# Substitutions in an antibody Fv against a CdiI immunity protein domain-containing protein

The target was a CdiI immunity protein domain-containing protein.

Target sequence: MDKTYLKDAYILSVYDYKDFEKSFLGEFLSGVVIDDETFRFRPFEQMVTSKIVSKSADEDKLEIYTHSESCYVIDADHKLIDISFVELVVMRAGAYSVDRVLEMREQLKSQNKSH

Starting Fv (each chain numbered sequentially; H: marks heavy-chain and L: light-chain residues, and target residues have no prefix): VH: QVQLPESGPRLVKPSETLSLTCSVSGESISSDDYQWTWIRQHPGKGLEWIGNINRKGDAAYSPSLKTRLTISIDTSKNQFYLRLNSATAADTAVYYCARLEVLDPEYSSYTVYIDVWGQGTTVTVSS VL: DIVMTQSPLSLPVTPGEPASISCRSSQSLVDSAGRNILDWYLQKPGQSPQLLIYLASNRASGVPDRFSGSGSGTYFTLKISRVEAEDVGVYYCMQSRFYQDTFGQGTKVEIK

Predicted starting complex, target first:
């Protein structure tokens, strides 16, 4: 199976906040493309995958299988984060990294404090 | 004006390492506006992409070369490098370094194209 | 693999006449922003390549307006409205939409 290799990887736990309820939408993968056997991505492209379906360990790597039937390879020392569905939509629309989304989150907190 | 002279040995023996330097002048190699690339052209043939490197030292490699290929960057010398191990006669080519202009570098989504080419250097792999 | 196919591979021209070169990709070169990630280069005899057109239709700085690019998706065209003697050389299309940057085979333009 052809694979895409990512660095700076985060496994995203995505939640939707609707009508005072929090619902889990699934796990997604964010990272930077460093190699791609699928001919889908540019070098160093920032991306977010479709929903994670399964994970498989292989030595010091983790193979991530997604709903779109793609395989991604990341380092075992990847990061984890919770994000909102709105943040996921923003990440996809702008191809933003998690770090950029966290900066936006902090900027919004500062603006709302000026009440 | 930006210039990208390539330098290194013109003759390499089979099984030895082909090593080239691209010296960037007139521009900082560490600018977010640019990435850097190596392209080669075999005698009488078209252009072939070798690989890219960004200012952070992340490198991308042609699948056909990746097992023998290292691209690196030294921002303090304003240079980036090509090393191709275990050279064979099939590696005889003109080697170009080139600059990729990055559109919208402040956003995660960006596009690149080659806007400046070096003059090229001929490397012959022969006994 | 992404295959870039140029046509014709050899193009003899008469100065003052128009010329047209096509480039076809095996996959769409449109990105998420709607841009066509296809560039054109000219390599004049004995010279390194130079950029003519980027993103399918934008002329690079200093390129005469007799050069124009068009097309979308999988099919692209470079046109020279009136060929001049200095336009001889090999023309290449290149895609950088996907990981492995890929050139077409080249189109050699020469005077009849």

All structures and binding changes described here were predicted by computation rather than measured.

## H:E106S and L:Y99H

In the starting design, H:Glu106 in CDR-H3 had no stable target contact. L:Tyr99 in CDR-L3 lay against Ile34, Asp35, Asp36 and Pro43, hydrogen-bonded to the Ile34 backbone and shared a main-chain hydrogen bond with Phe41. The double variant was a better predicted binder and became the parent.

L:His99 kept the Phe41 bond and the contacts with Asp35 and Pro43, and now hydrogen-bonded to Asp35, while H:Ser106 found no stable partner. A salt bridge appeared between L:Asp101 and Arg42, and CDR-H3 lost some contacts. Pairing an imidazole with a carboxylate plausibly helped, although the two substitutions were not tested separately.

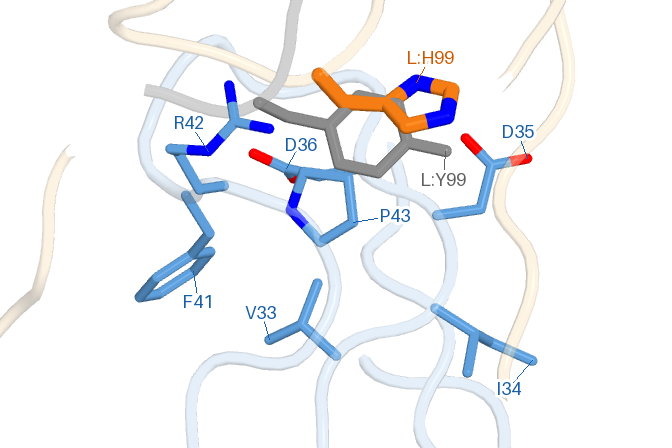
L:Y99H near Ile34 to Asp36 and Phe41 to Pro43, with the old side chain gray, the new one orange and target residues blue. The close-ups each come from a single predicted structure, whose polar contacts are dashed; the text counts only contacts that most of the models share.

## L:H99I

Isoleucine replaced L:His99, which contacted Asp35, Phe41 and Pro43. Computed binding went down sharply, and the parent was kept. The variant could not be placed reliably on the target. Isoleucine cannot offer Asp35 a side-chain hydrogen bond, and its branched shape may fit poorly in a site that had accommodated two flat rings.

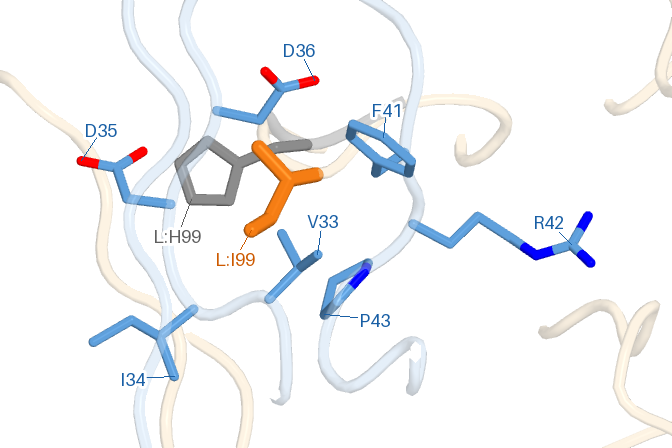
L:H99I beside Asp35, Phe41 and Pro43.

## L:D101S

L:Asp101, the CDR-L3 residue salt-bridged to Arg42, was changed to serine. This variant was predicted to bind more weakly and was set aside. Its position on the target was too uncertain to assign contacts. Loss of the charge pair may have mattered in this particular parent.

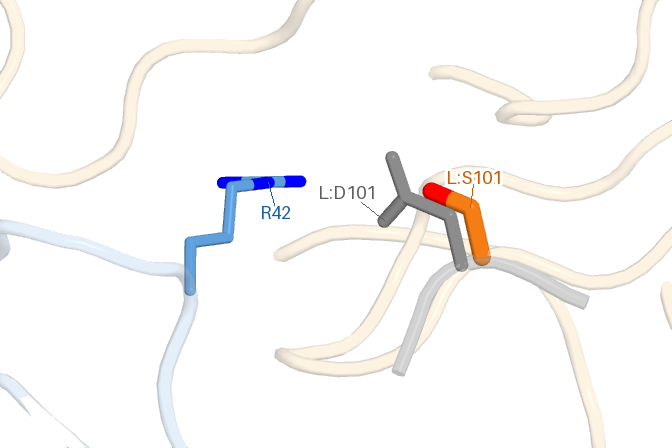
L:D101S next to Arg42.

## H:N52I

H:Asn52 in CDR-H2, which rested against Phe44, was replaced by isoleucine. The modelled interaction got stronger, and the substitution was carried forward.

H:Ile52 touched both Pro43 and Phe44, a nonpolar surface that probably suited a hydrocarbon side chain better than an amide. Elsewhere, L:Arg97 gained a salt bridge with Glu45, and L:Gln27 exchanged packing against Phe39 for a hydrogen bond to its backbone. H:Ala60 and H:Tyr110 gave up contacts with Phe44 and Pro43, respectively.

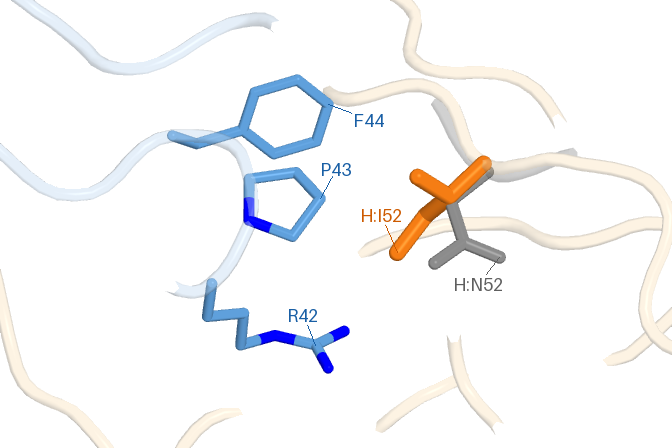
H:N52I with Arg42, Pro43 and Phe44.

## H:A59V and H:S106N

Both substitutions fell at the interface margin, where H:Ala59 grazed Ile34 and Phe44, and H:Ser106 grazed Gly94. Together they were predicted to destabilize the complex, and neither was retained. H:Val59 made the same faint contacts as alanine, and H:Asn106 had no lasting partner. These small differences did not explain the result.

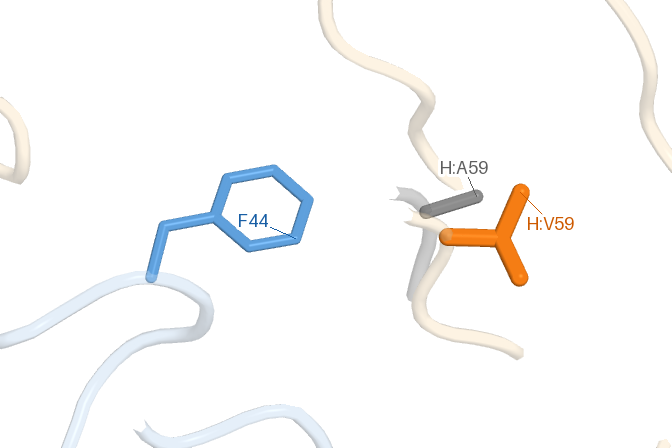
H:A59V near Phe44.

## H:A60S and H:S108G

In the parent, H:Ala60 lay against Pro43, and H:Ser108 only brushed Ala95. Computed binding was essentially unchanged with serine and glycine at these positions, so the parent stood.

H:Ser60 kept the Pro43 contact and added a hydrogen bond to the Ile34 backbone, while H:Gly108 lightly touched Gly94 and Ala95. The new bond may only have repaid the cost of removing water from the hydroxyl, or the substitutions may have offset each other.

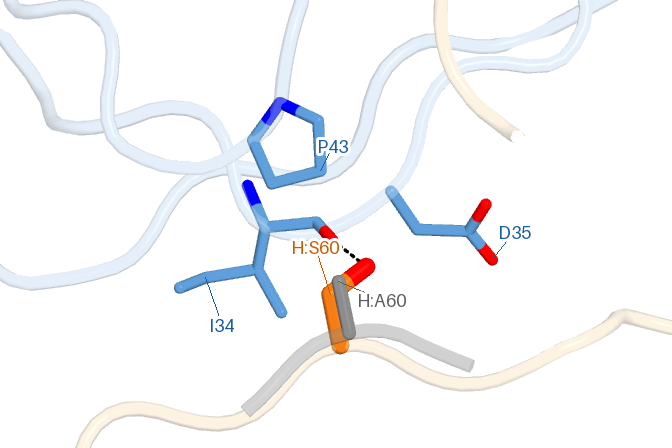
H:A60S alongside Ile34, Asp35 and Pro43.

## H:Y107L and L:F98D

H:Tyr107 skimmed Ala93, Gly94 and Ala95, whereas L:Phe98 was packed against Phe39 and Arg40. Replacing both gave a much poorer predicted binder, which was discarded.

H:Leu107 grazed only Gly94. L:Asp98 still touched Phe39 but lost Arg40, forming no salt bridge despite the complementary charge. L:Ile2 also lost Phe39, and L:Arg97 traded its Glu45 salt bridge for a bond to the Arg40 backbone. Placing a carboxylate against an aromatic ring was a likely penalty, though a contribution from H:Y107L could not be excluded.

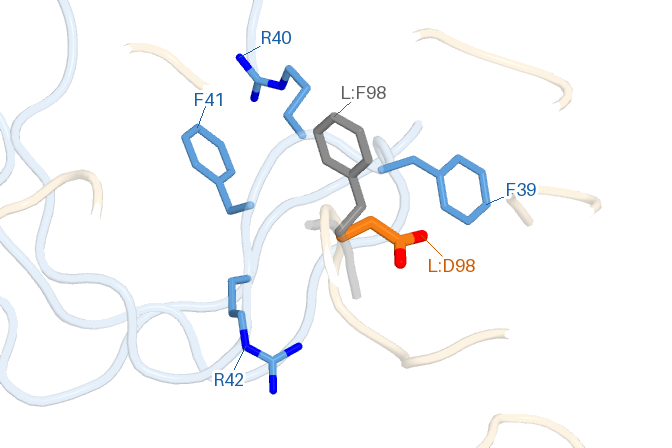
L:F98D with Phe39, Arg40, Phe41 and Arg42.

## H:V112S

Serine was substituted for H:Val112 in CDR-H3, which leaned on Arg42. The modelled interaction got weaker, and valine was retained.

H:Ser112 hydrogen-bonded to Arg42, as did the H:Tyr110 backbone, but the salt bridge from L:Arg97 to Glu45 disappeared. Arginine has a long aliphatic stem as well as a charged tip, and nonpolar packing against it may have been worth more than the added hydrogen bonds.

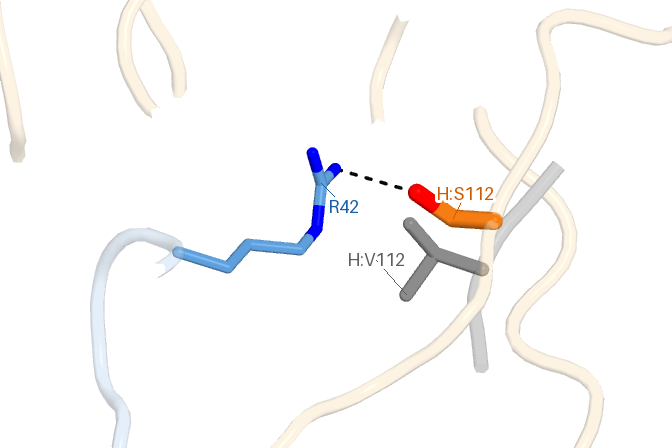
H:V112S beside Arg42.

## H:A59T

H:Ala59, in marginal contact with Ile34 and Phe44, was changed to threonine alone. Computed binding went down, leaving the parent in place.

H:Thr59 made no closer contact, while H:Ser108 settled against Ala95 and L:Gln27 lost its Phe39 hydrogen bond. Threonine and valine are both β-branched and both occurred in poorer predicted binders, suggesting that branching here may disturb CDR-H2. Only threonine, however, was tested by itself.

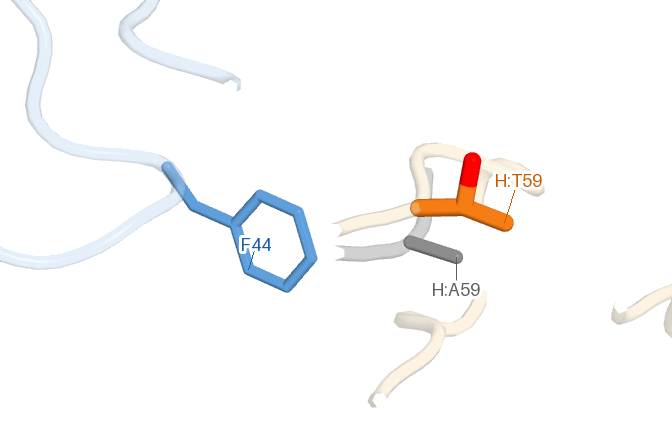
H:A59T near Phe44.

## H:I53N

Asparagine replaced H:Ile53, which had only a glancing contact with Phe44. The variant was predicted to bind about as tightly as the parent and was not adopted. H:Asn53 remained equally peripheral, while H:Ala60 gained contact with Phe44 and H:Ile52 lost Pro43. This side chain seemed to contribute little to the interface.

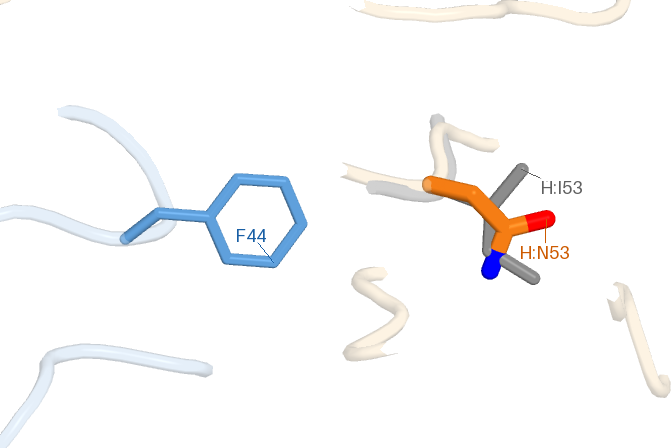
H:I53N with Phe44.

## H:D58Y and H:Y110N

H:Asp58 in CDR-H2 touched Lys7 and Phe44 and formed a salt bridge with Lys7. H:Tyr110 in CDR-H3 lay loosely beside Arg42, Pro43 and Phe44. The paired substitutions were predicted to stabilize the complex, and this variant became the parent.

H:Tyr58 packed against Lys7, Asp8 and Phe44 and hydrogen-bonded to Asp8, while H:Asn110 bonded to the Pro43 backbone. The Lys7 salt bridge was lost, as was that between L:Arg97 and Glu45. Broader aromatic packing and the new hydrogen bonds may have outweighed these losses, but this variant alone could not apportion the gain.

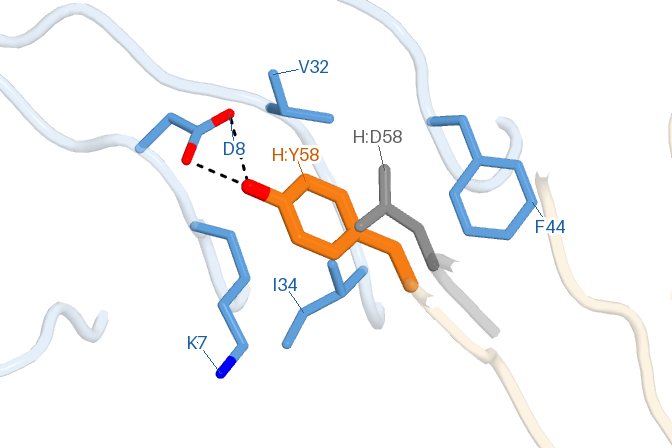
H:D58Y among Lys7, Asp8, Val32, Ile34 and Phe44.

## H:I52K and L:H99N

H:Ile52 covered Pro43 and Phe44, while L:His99 touched Pro43 and hydrogen-bonded to Asp35 and Phe41. With lysine and asparagine in their places, the Fv was predicted to bind far more weakly, and the parent was kept.

No reliable binding geometry emerged. Lysine would bring a charge onto a nonpolar patch, and asparagine, although able to hydrogen-bond, lacks a ring to set against Pro43. Either or both could have been responsible.

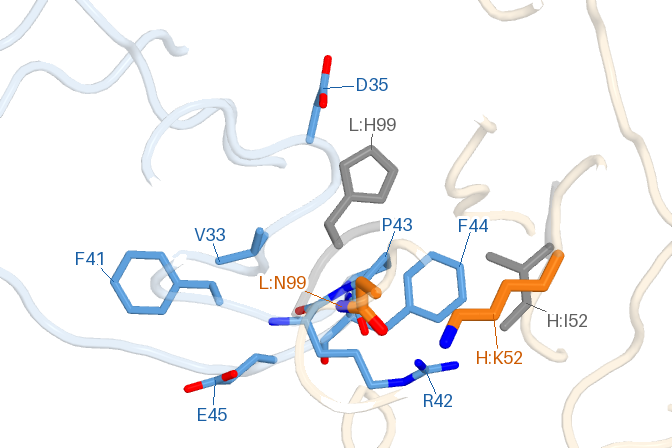
L:H99N and H:I52K, overlaid on the parent's pose, near Asp35, Phe41, Pro43 and Phe44.

## H:S109K and H:N110Y

H:Ser109, which brushed Arg42 and Glu45, became lysine, and H:Asn110, bonded to the Pro43 backbone, reverted to tyrosine. The modelled interaction stayed about as strong, and the parent was unchanged.

H:Lys109 had no persistent contact, H:Tyr110 grazed Phe44, and L:Arg97 regained its Glu45 salt bridge. Tolerance of the reversion suggested that H:Tyr58 had supplied much of the earlier gain, although the accompanying lysine left this uncertain.

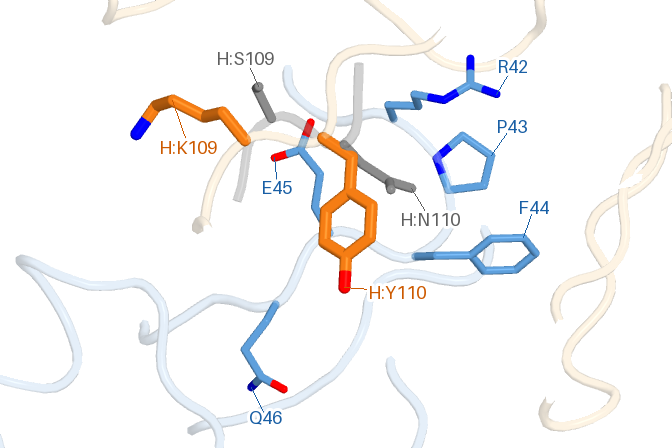
H:N110Y and H:S109K along Arg42 to Gln46.

## L:D101S in the later parent

L:Asp101, still paired with Arg42, was again replaced by serine, now alongside H:Ile52, H:Tyr58 and H:Asn110. Computed binding hardly moved, and the substitution was not carried forward.

L:Ser101 made no stable contact. H:Asn110 and L:Arg97 gained hydrogen bonds to the backbones of Phe44 and Arg40, respectively, while L:Phe98 lost Arg40 and L:His99 lost Pro43. The intervening heavy-chain substitutions may have made the complex less dependent on this salt bridge.

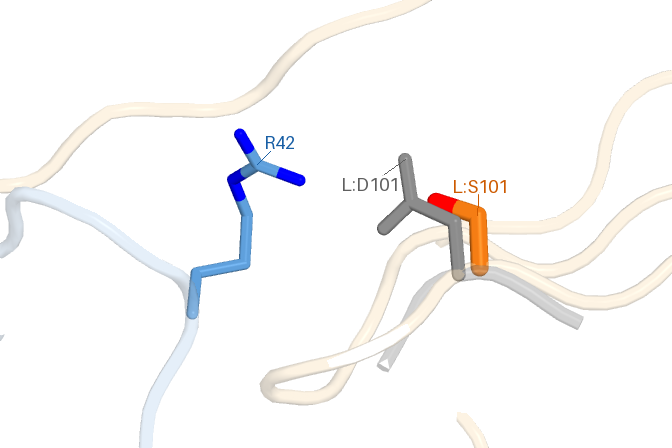
L:D101S in the later parent, next to Arg42.

## Final design and features favored by the predictions

The best design carried H:N52I, H:D58Y, H:E106S, H:Y110N and L:Y99H. It was predicted to bind far more tightly than the starting Fv, with moderate confidence in the modelled interface.

Final sequences: VH: QVQLPESGPRLVKPSETLSLTCSVSGESISSDDYQWTWIRQHPGKGLEWIGIINRKGYAAYSPSLKTRLTISIDTSKNQFYLRLNSATAADTAVYYCARLEVLDPSYSSNTVYIDVWGQGTTVTVSS VL: DIVMTQSPLSLPVTPGEPASISCRSSQSLVDSAGRNILDWYLQKPGQSPQLLIYLASNRASGVPDRFSGSGSGTYFTLKISRVEAEDVGVYYCMQSRFHQDTFGQGTKVEIK

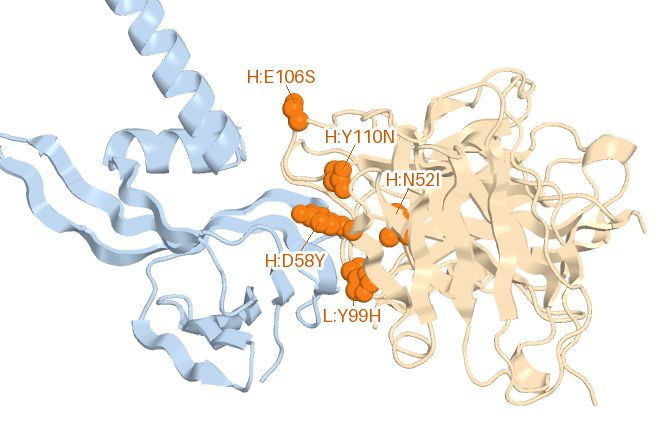
The final complex, with the target pale blue, the binder pale orange and side chains that differ from the start as orange spheres.

The predictions favored a binder that enclosed the target segment from Phe39 to Phe44. On the heavy chain, this meant a nonpolar residue like H:Ile52 against Pro43 and Phe44, another like H:Val112 against Arg42, and probably a hydrogen-bonding aromatic like H:Tyr58 reaching Lys7, Asp8 and Phe44. On the light chain, they favored a hydrogen-bonding ring, L:His99, beside Asp35 and probably an aromatic, L:Phe98, against Phe39 and Arg40. H:Gln35 and H:Asn54 also contacted Phe44, and H:Lys66 paired with Asp35, but these were never varied. The salt bridge from L:Asp101 to Arg42 appeared useful in an early parent and dispensable later.

The predictions disfavored an aliphatic replacement for L:His99, a small polar one for H:Val112 and β-branching in place of H:Ala59. Paired substitutions also argued, less directly, against charges in place of H:Ile52 or L:Phe98. Added hydrogen bonds did not by themselves ensure better computed binding, particularly when they displaced nonpolar packing.